# Side-chain changes in a minibinder against a DUF2750 domain-containing protein

The starting design was a 94-residue minibinder modelled against a DUF2750 domain-containing protein from Betaproteobacteria. All structures and binding effects described here were predicted, and none was measured.

Target sequence: MEKSYSLNRQQFQAISALASHQRYRHFIGRVSDWEFVWGLRNEDGWVTASDNSGNLVSPFWPHPDYATACAGSEWAGNSPASIEIHHFLSRWLPGMEKDGMLAAVFPTPTMQGVIVSPRQLQRDIEEELSHLE

Starting design: MSAKELGEELKEALDEAVMKNDPPSYEEAKYNQRLMIQLKAAIKNGDFEKAYEASKLREEALLEAQKDNPELKEDLERVKELAEKFGEQVAKES

Computed backbone of the complex, before any changes:
Amino acid sequence: MEKSYSLNRQQFQAISALASHQRYRHFIGRVSDWEFVWGLRNEDGWVTASDNSGNLVSPFWPHPDYATACAGSEWAGNSPASIEIHHFLSRWLPGMEKDGMLAAVFPTPTMQGVIVSPRQLQRDIEEELSHLE
Amino acid sequence: MSAKELGEELKEALDEAVMKNDPPSYEEAKYNQRLMIQLKAAIKNGDFEKAYEASKLREEALLEAQKDNPELKEDLERVKELAEKFGEQVAKES
């Protein structure tokens, strides 16, 4: 089963240039449609970082190419890895919520992602999935 | 091969298998991450008995993952072979 949609260079550049709230809505639509979420990881584990307030965040993308673009500098040596959407909703987001880990949705090399709670992210994805019935 | 060299090869084999494993939960991913960090540190510090213990626990997690991930079969066979050689060499050097 293919885990990601086709993404050409023009689409990549256009979507990457959107404002963070637009990238957030794009993320919700794409992960709901393709049913995979992408993070970055290496052999030790998954990337986490801190936001400006000191909260721990886990970054996520709708496509591995966007994640790969962010695998420079501090995140060098990491590769995109997928989580199936229903496992993300049932087994990842609840654990993140318990730990106080936030989600950083769709950062780019030059722009921060939207920082949301796992509960809010779960609600937004579940709402979108309900429209695809 | 020395215990250090075998430990490093075992870690590389585990790294390769881990990158194919899509963990089923956030909590399991945290546990597996802790084990890989412990393995890496133990090899670096020359504590090969601790490295062996961490590698066996990580191998056990991969055996469970293989039930739903047949692409791990060859990787796990290599991990098992290296773990046996590593354990034997650690015993010789201890």

The binder met the target through its first two helices and the loop between them. On one side, binder D15, M19, Q33 and K40 lay along target R41 to G45, a stretch that was mostly loop. Binder P23 rested on target W46 and W92. On the other side, binder S25, Y26, A29 and K30 faced the target helix bearing R91, W92, G95, M96 and D99.

Every change was made in the binder, and each mutant was compared with its parent, the best design up to that point.

## M19E

M19, in helix 1, lay against target R41 and N42. With glutamate in its place, the mutant ranked far lower and was set aside. No reliable binding arrangement emerged. Although glutamate could in principle pair with arginine, it probably gave up methionine's nonpolar contact while adding negative charge near target E43.

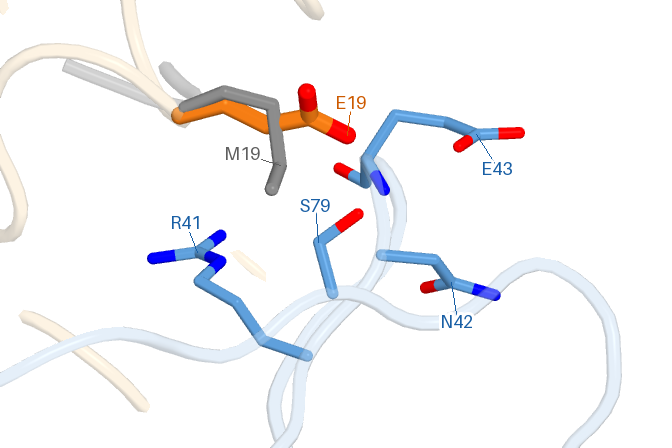
M19E laid onto the parent's pose, with the old side chain gray, the new one orange, and target R41, N42, E43 and S79 blue. Only one of the repeated predictions is pictured each time, with dashes for its possible hydrogen bonds; the description keeps to bonds found in a majority of the models.

## V18A and Q33N

V18 in helix 1 grazed target R41 and E43, while Q33 in helix 2 rested against target D44 and G45. Shortening both left the mutant far behind in the prediction. Its placement was uncertain. Lost contact around the target loop is a plausible cause, but the two changes could not be separated.

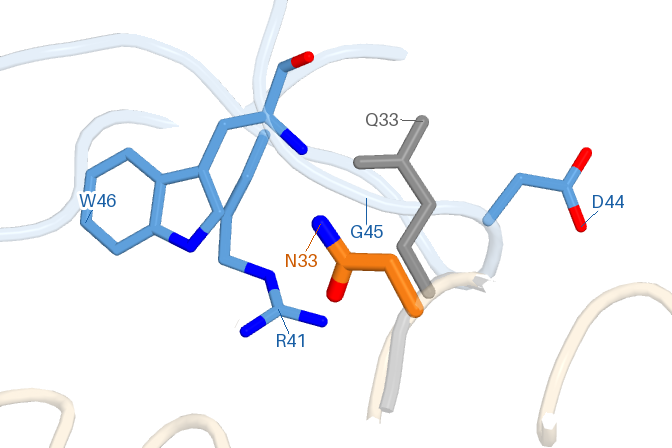
Q33N beside target R41, D44, G45 and W46.

## S25L

S25, the last loop residue before helix 2, touched target R91. The leucine mutant was expected to be a much weaker binder and could not be placed with confidence. Serine often caps the start of a helix through its hydroxyl group, a role leucine could not have filled.

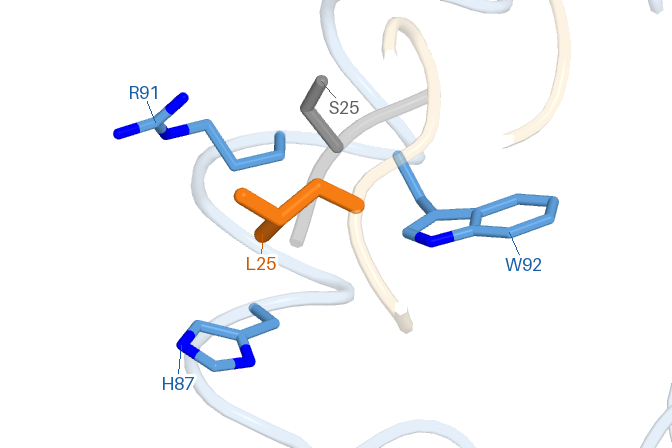
S25L near target H87, R91 and W92.

## D15P and D22E

D15 in helix 1 sat against the like-charged target E43, and D22 in the loop lightly contacted target S82. Together, proline and glutamate made the modelled interaction far weaker, leaving no well-defined complex. Proline may have disrupted helix 1, although a contribution from D22E could not be excluded.

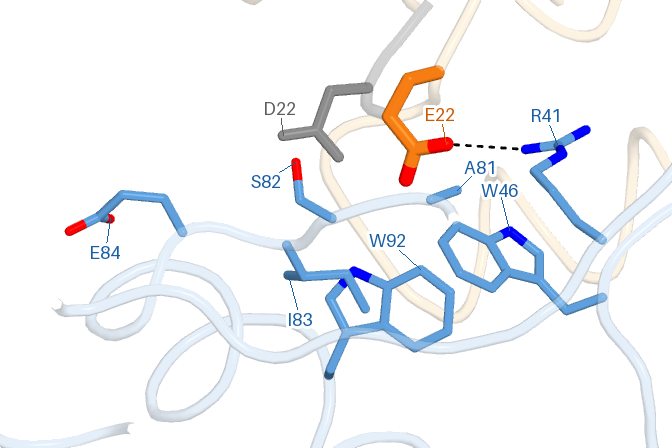
D22E with target R41, W46, A81 to E84 and W92.

## N21V and D22V

The loop residues N21 and D22 made only marginal contact with target R41 and S82, respectively. With valine at both positions, the mutant ranked far higher and replaced the starting design as the parent.

V22 settled against target W46, and V21, V18 and M19 each gained a backbone hydrogen bond to target R41. A nonpolar side chain probably suited the tryptophan better than aspartate had, and the branched valines may have steadied the backbone around the arginine. Neither change was tested alone.

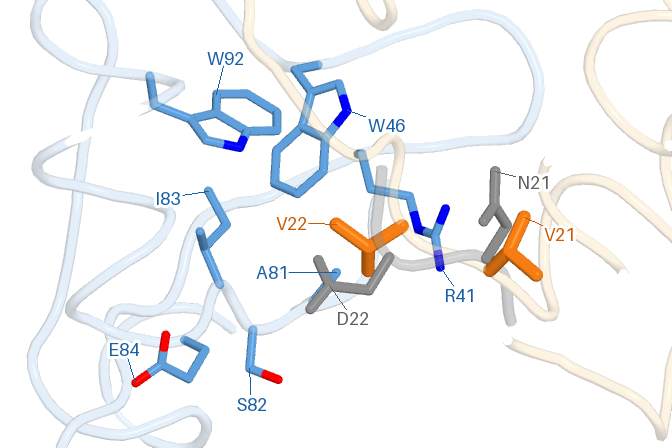
N21V and D22V with target R41, W46, A81 to E84 and W92.

## M19K

M19 now contacted target R41, N42 and E43, in addition to making its backbone hydrogen bond. Lysine at this position came out far behind in the prediction, with no dependable fit to the target. Since both charges had fared poorly, the site appeared to prefer an uncharged, nonpolar chain.

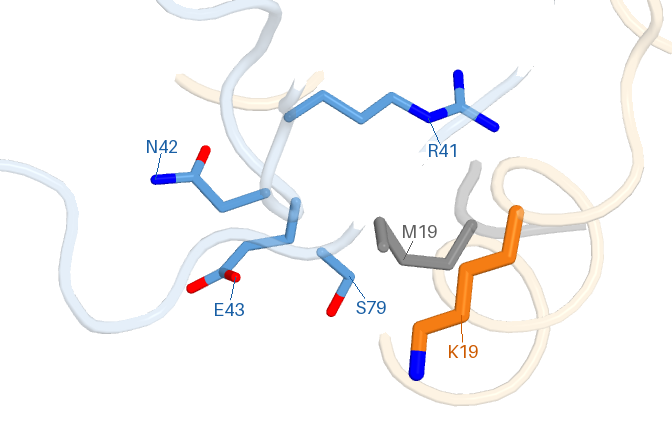
M19K beside target R41, N42, E43 and S79.

## P24E

P24, in the loop, only brushed target R91 and W92. The modelled interaction got stronger with glutamate, and the change was carried forward. E24 formed a salt bridge with target R91, so the gain probably came from turning a glancing contact into a complementary charge pair.

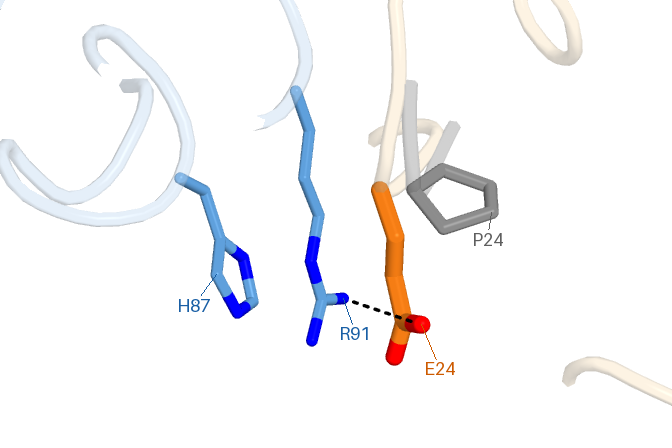
P24E facing target H87 and R91.

## D15L and V18A

D15 lay near the negative charges of target E43 and D44. V18 touched target E43 and bonded through its backbone to target R41. The double mutant ranked far lower than the parent.

L15 still touched target E43, and A18 kept the backbone bond. However, binder K11 lost a salt bridge with target D44, and P23 lost contact with target W46 and W92. This wider shift may have outweighed any relief of charge repulsion. Both mutants containing V18A had fared badly, but neither isolated it.

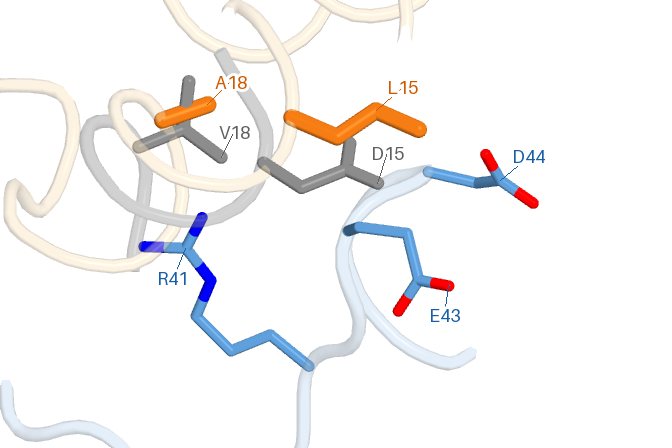
D15L and V18A beside target R41, E43 and D44.

## Y26W

Y26, at the start of helix 2, lay against target W92, G95, M96 and D99. It hydrogen-bonded to target D99 and, backbone to backbone, to target R91. The tryptophan mutant was expected to be a stronger binder and became the parent.

W26 kept both hydrogen bonds and reached target M101, while P23 gained a backbone hydrogen bond to target W92. The larger ring probably filled this largely nonpolar site more fully while still offering a hydrogen-bond donor.

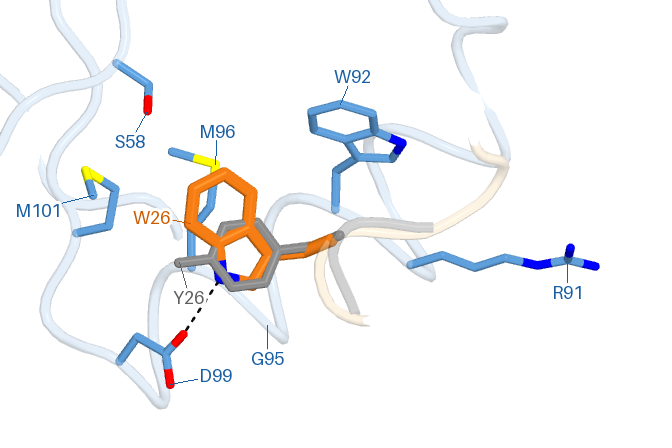
Y26W among target S58, R91, W92, G95, M96, D99 and M101.

## S25A

S25, still against target R91, was changed to alanine. The modelled interaction became much weaker. A25 retained that contact, but K11 lost its salt bridge with target D44, and V18 lost contact with target E43. Poor results with both small and large nonpolar residues pointed to the missing hydroxyl, perhaps as a helix cap, more than to size.

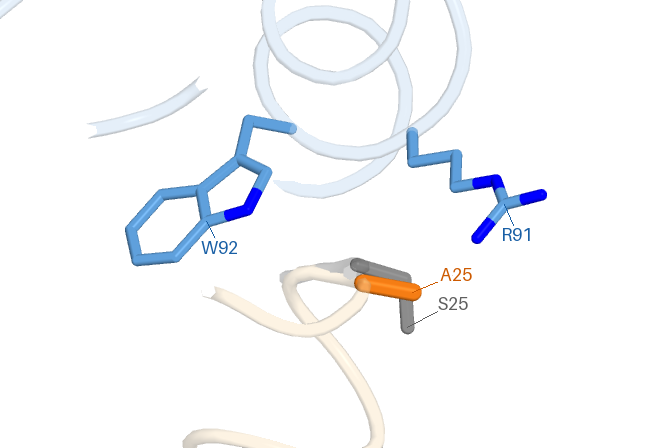
S25A next to target R91 and W92.

## Q33S and M36A

In helix 2, Q33 touched target G45 and hydrogen-bonded to the backbone of target W46, while M36 skirted target E43 and D44. The mutant with both shortened came out ahead in the prediction, and both changes were kept.

S33 bonded to the backbone of target D44, and A36 remained peripheral. Smaller side chains may have accommodated the target loop more easily, even though the K11 salt bridge and the V18 backbone bond were lost. The credit belonged to the pair.

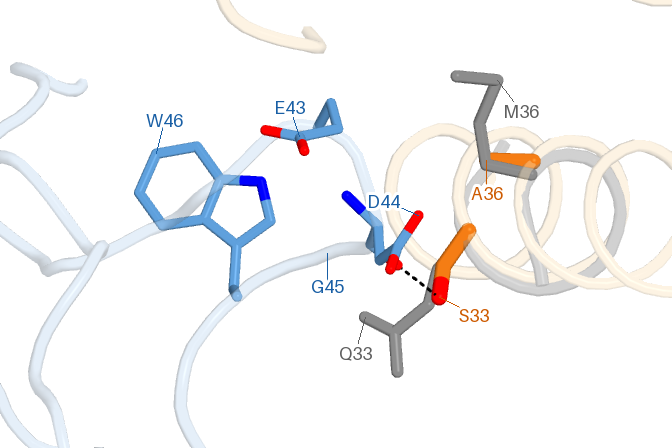
Q33S and M36A along target E43, D44, G45 and W46.

## S33R and R58A

S33 bonded to the backbone of target D44, and R58 in helix 3 made slight contact with target E43. This mutant ranked lower and was not kept. R33 preserved the hydrogen bond, A58 had no persistent target contact, and V18 no longer lay against target E43. Either bulk at position 33 or the removal of positive charge at 58 could have been responsible.

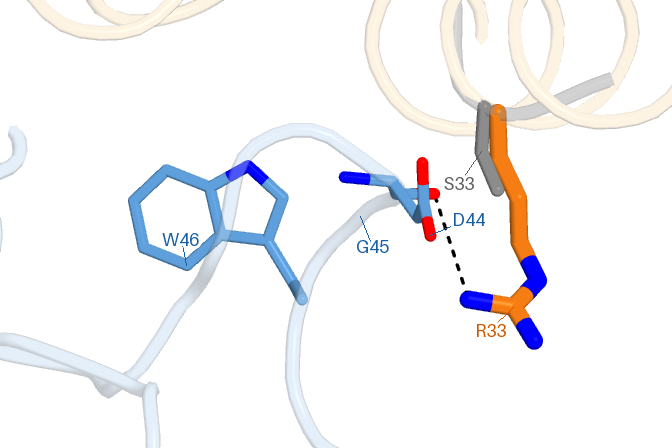
S33R beside target D44, G45 and W46.

## K30N

K30, in helix 2, formed a salt bridge with target D99. Asparagine left the modelled interaction essentially unchanged, and the parent was retained. N30 scarcely reached target D99, but the like-charged binder E27 was also no longer close to it. The two effects may have cancelled, or the bridge may have contributed little.

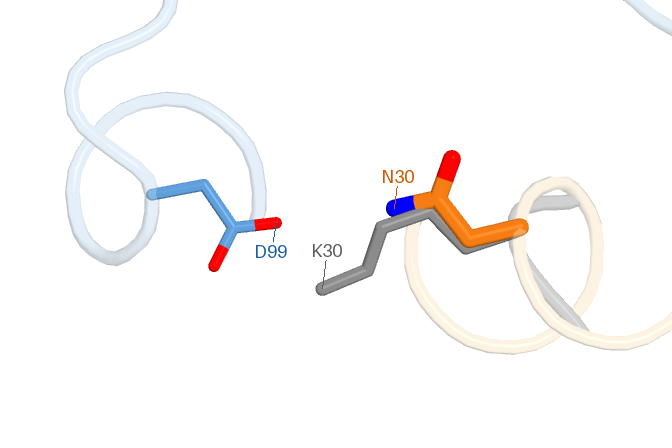
K30N opposite target D99.

## M19N and E27H

M19 lay along target R41 to E43, and E27 in helix 2 sat near target D99. With asparagine and histidine in their places, the design was expected to be a far weaker binder.

N19 hardly contacted target R41, and H27 made no lasting target contact. The loop contacts also shifted: V21 lost its bond to target R41, which now paired with E24. Loss of methionine was the likelier cause, given the earlier single changes there, although E27H was not tested alone.

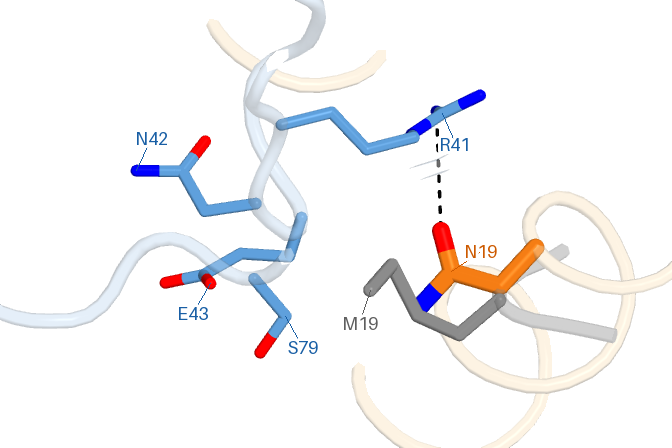
M19N with target R41, N42, E43 and S79.

## A54V

A54, in helix 3, had no sustained contact with the target. The valine mutant ranked about level with the parent and was not adopted. V54 also stayed clear of the target, which probably explained the neutral result, despite a lost contact between V18 and target E43.

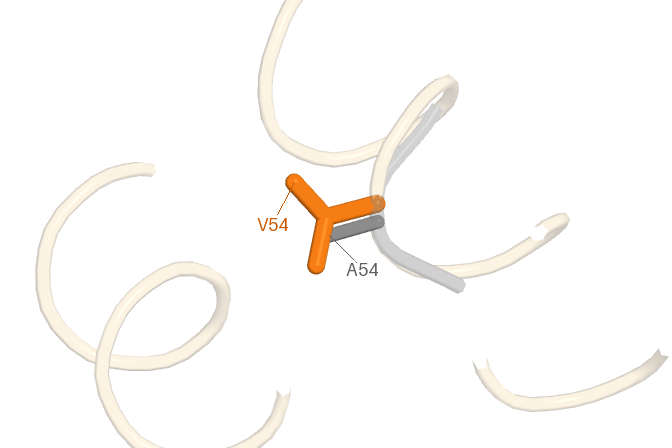
A54V, with no target residue close enough to be drawn.

## E24D and W26L

E24 touched target H87, paired with target R91 and made a backbone hydrogen bond to target W92. W26 occupied the site formed by target W92, G95, M96 and M101. Shrinking both put the mutant far behind in the prediction.

D24 kept the salt bridge, but the backbone bonds from positions 23 and 24 to target W92 disappeared. L26 neither reached target M101 nor bonded to target D99. Both changes may have contributed, suggesting that preserving charge and nonpolar character was not enough.

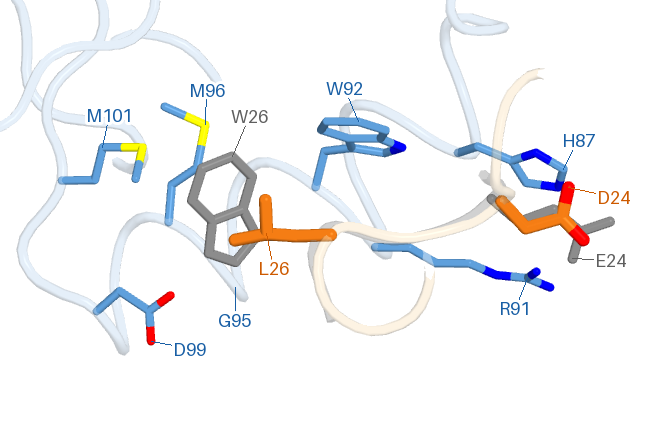
E24D and W26L with target H87, R91, W92, G95, M96, D99 and M101.

## Final design and the target's preferences

The best design carried N21V, D22V, P24E, Y26W, Q33S and M36A. It ranked far higher than the starting design, and its interface was predicted with confidence.

Final design: MSAKELGEELKEALDEAVMKVVPESWEEAKYNSRLAIQLKAAIKNGDFEKAYEASKLREEALLEAQKDNPELKEDLERVKELAEKFGEQVAKES

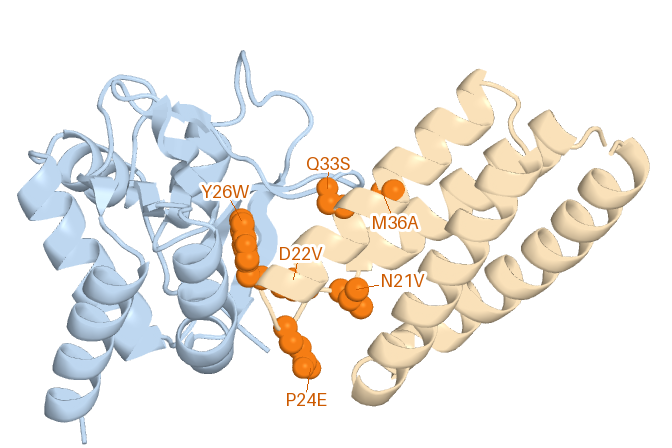
The final complex, with the target pale blue, the binder pale orange and side chains that differ from the start as orange spheres.

The predictions favored an interface centred on binder positions 19 to 26. Methionine at 19 covered target R41 to E43, and the valine pair at 21 and 22 supplied a backbone bond to target R41 and nonpolar contact with target W46. P23, never varied, lay against target W46 and W92. Along the target helix, the preferred residues were glutamate at 24 for target R91, serine at 25, and a large aromatic hydrogen-bond donor at 26 to reach target M101 and D99. Small residues at 33 and 36, taken together, suited the acidic target loop, while positions 30 and 54 tolerated the changes tried.

The predictions disfavored charge at 19 and nonpolar replacements for S25. On the less direct evidence of paired changes, they also argued against proline or leucine at 15, alanine at 18, asparagine at 19, and shortening 24 and 26 together.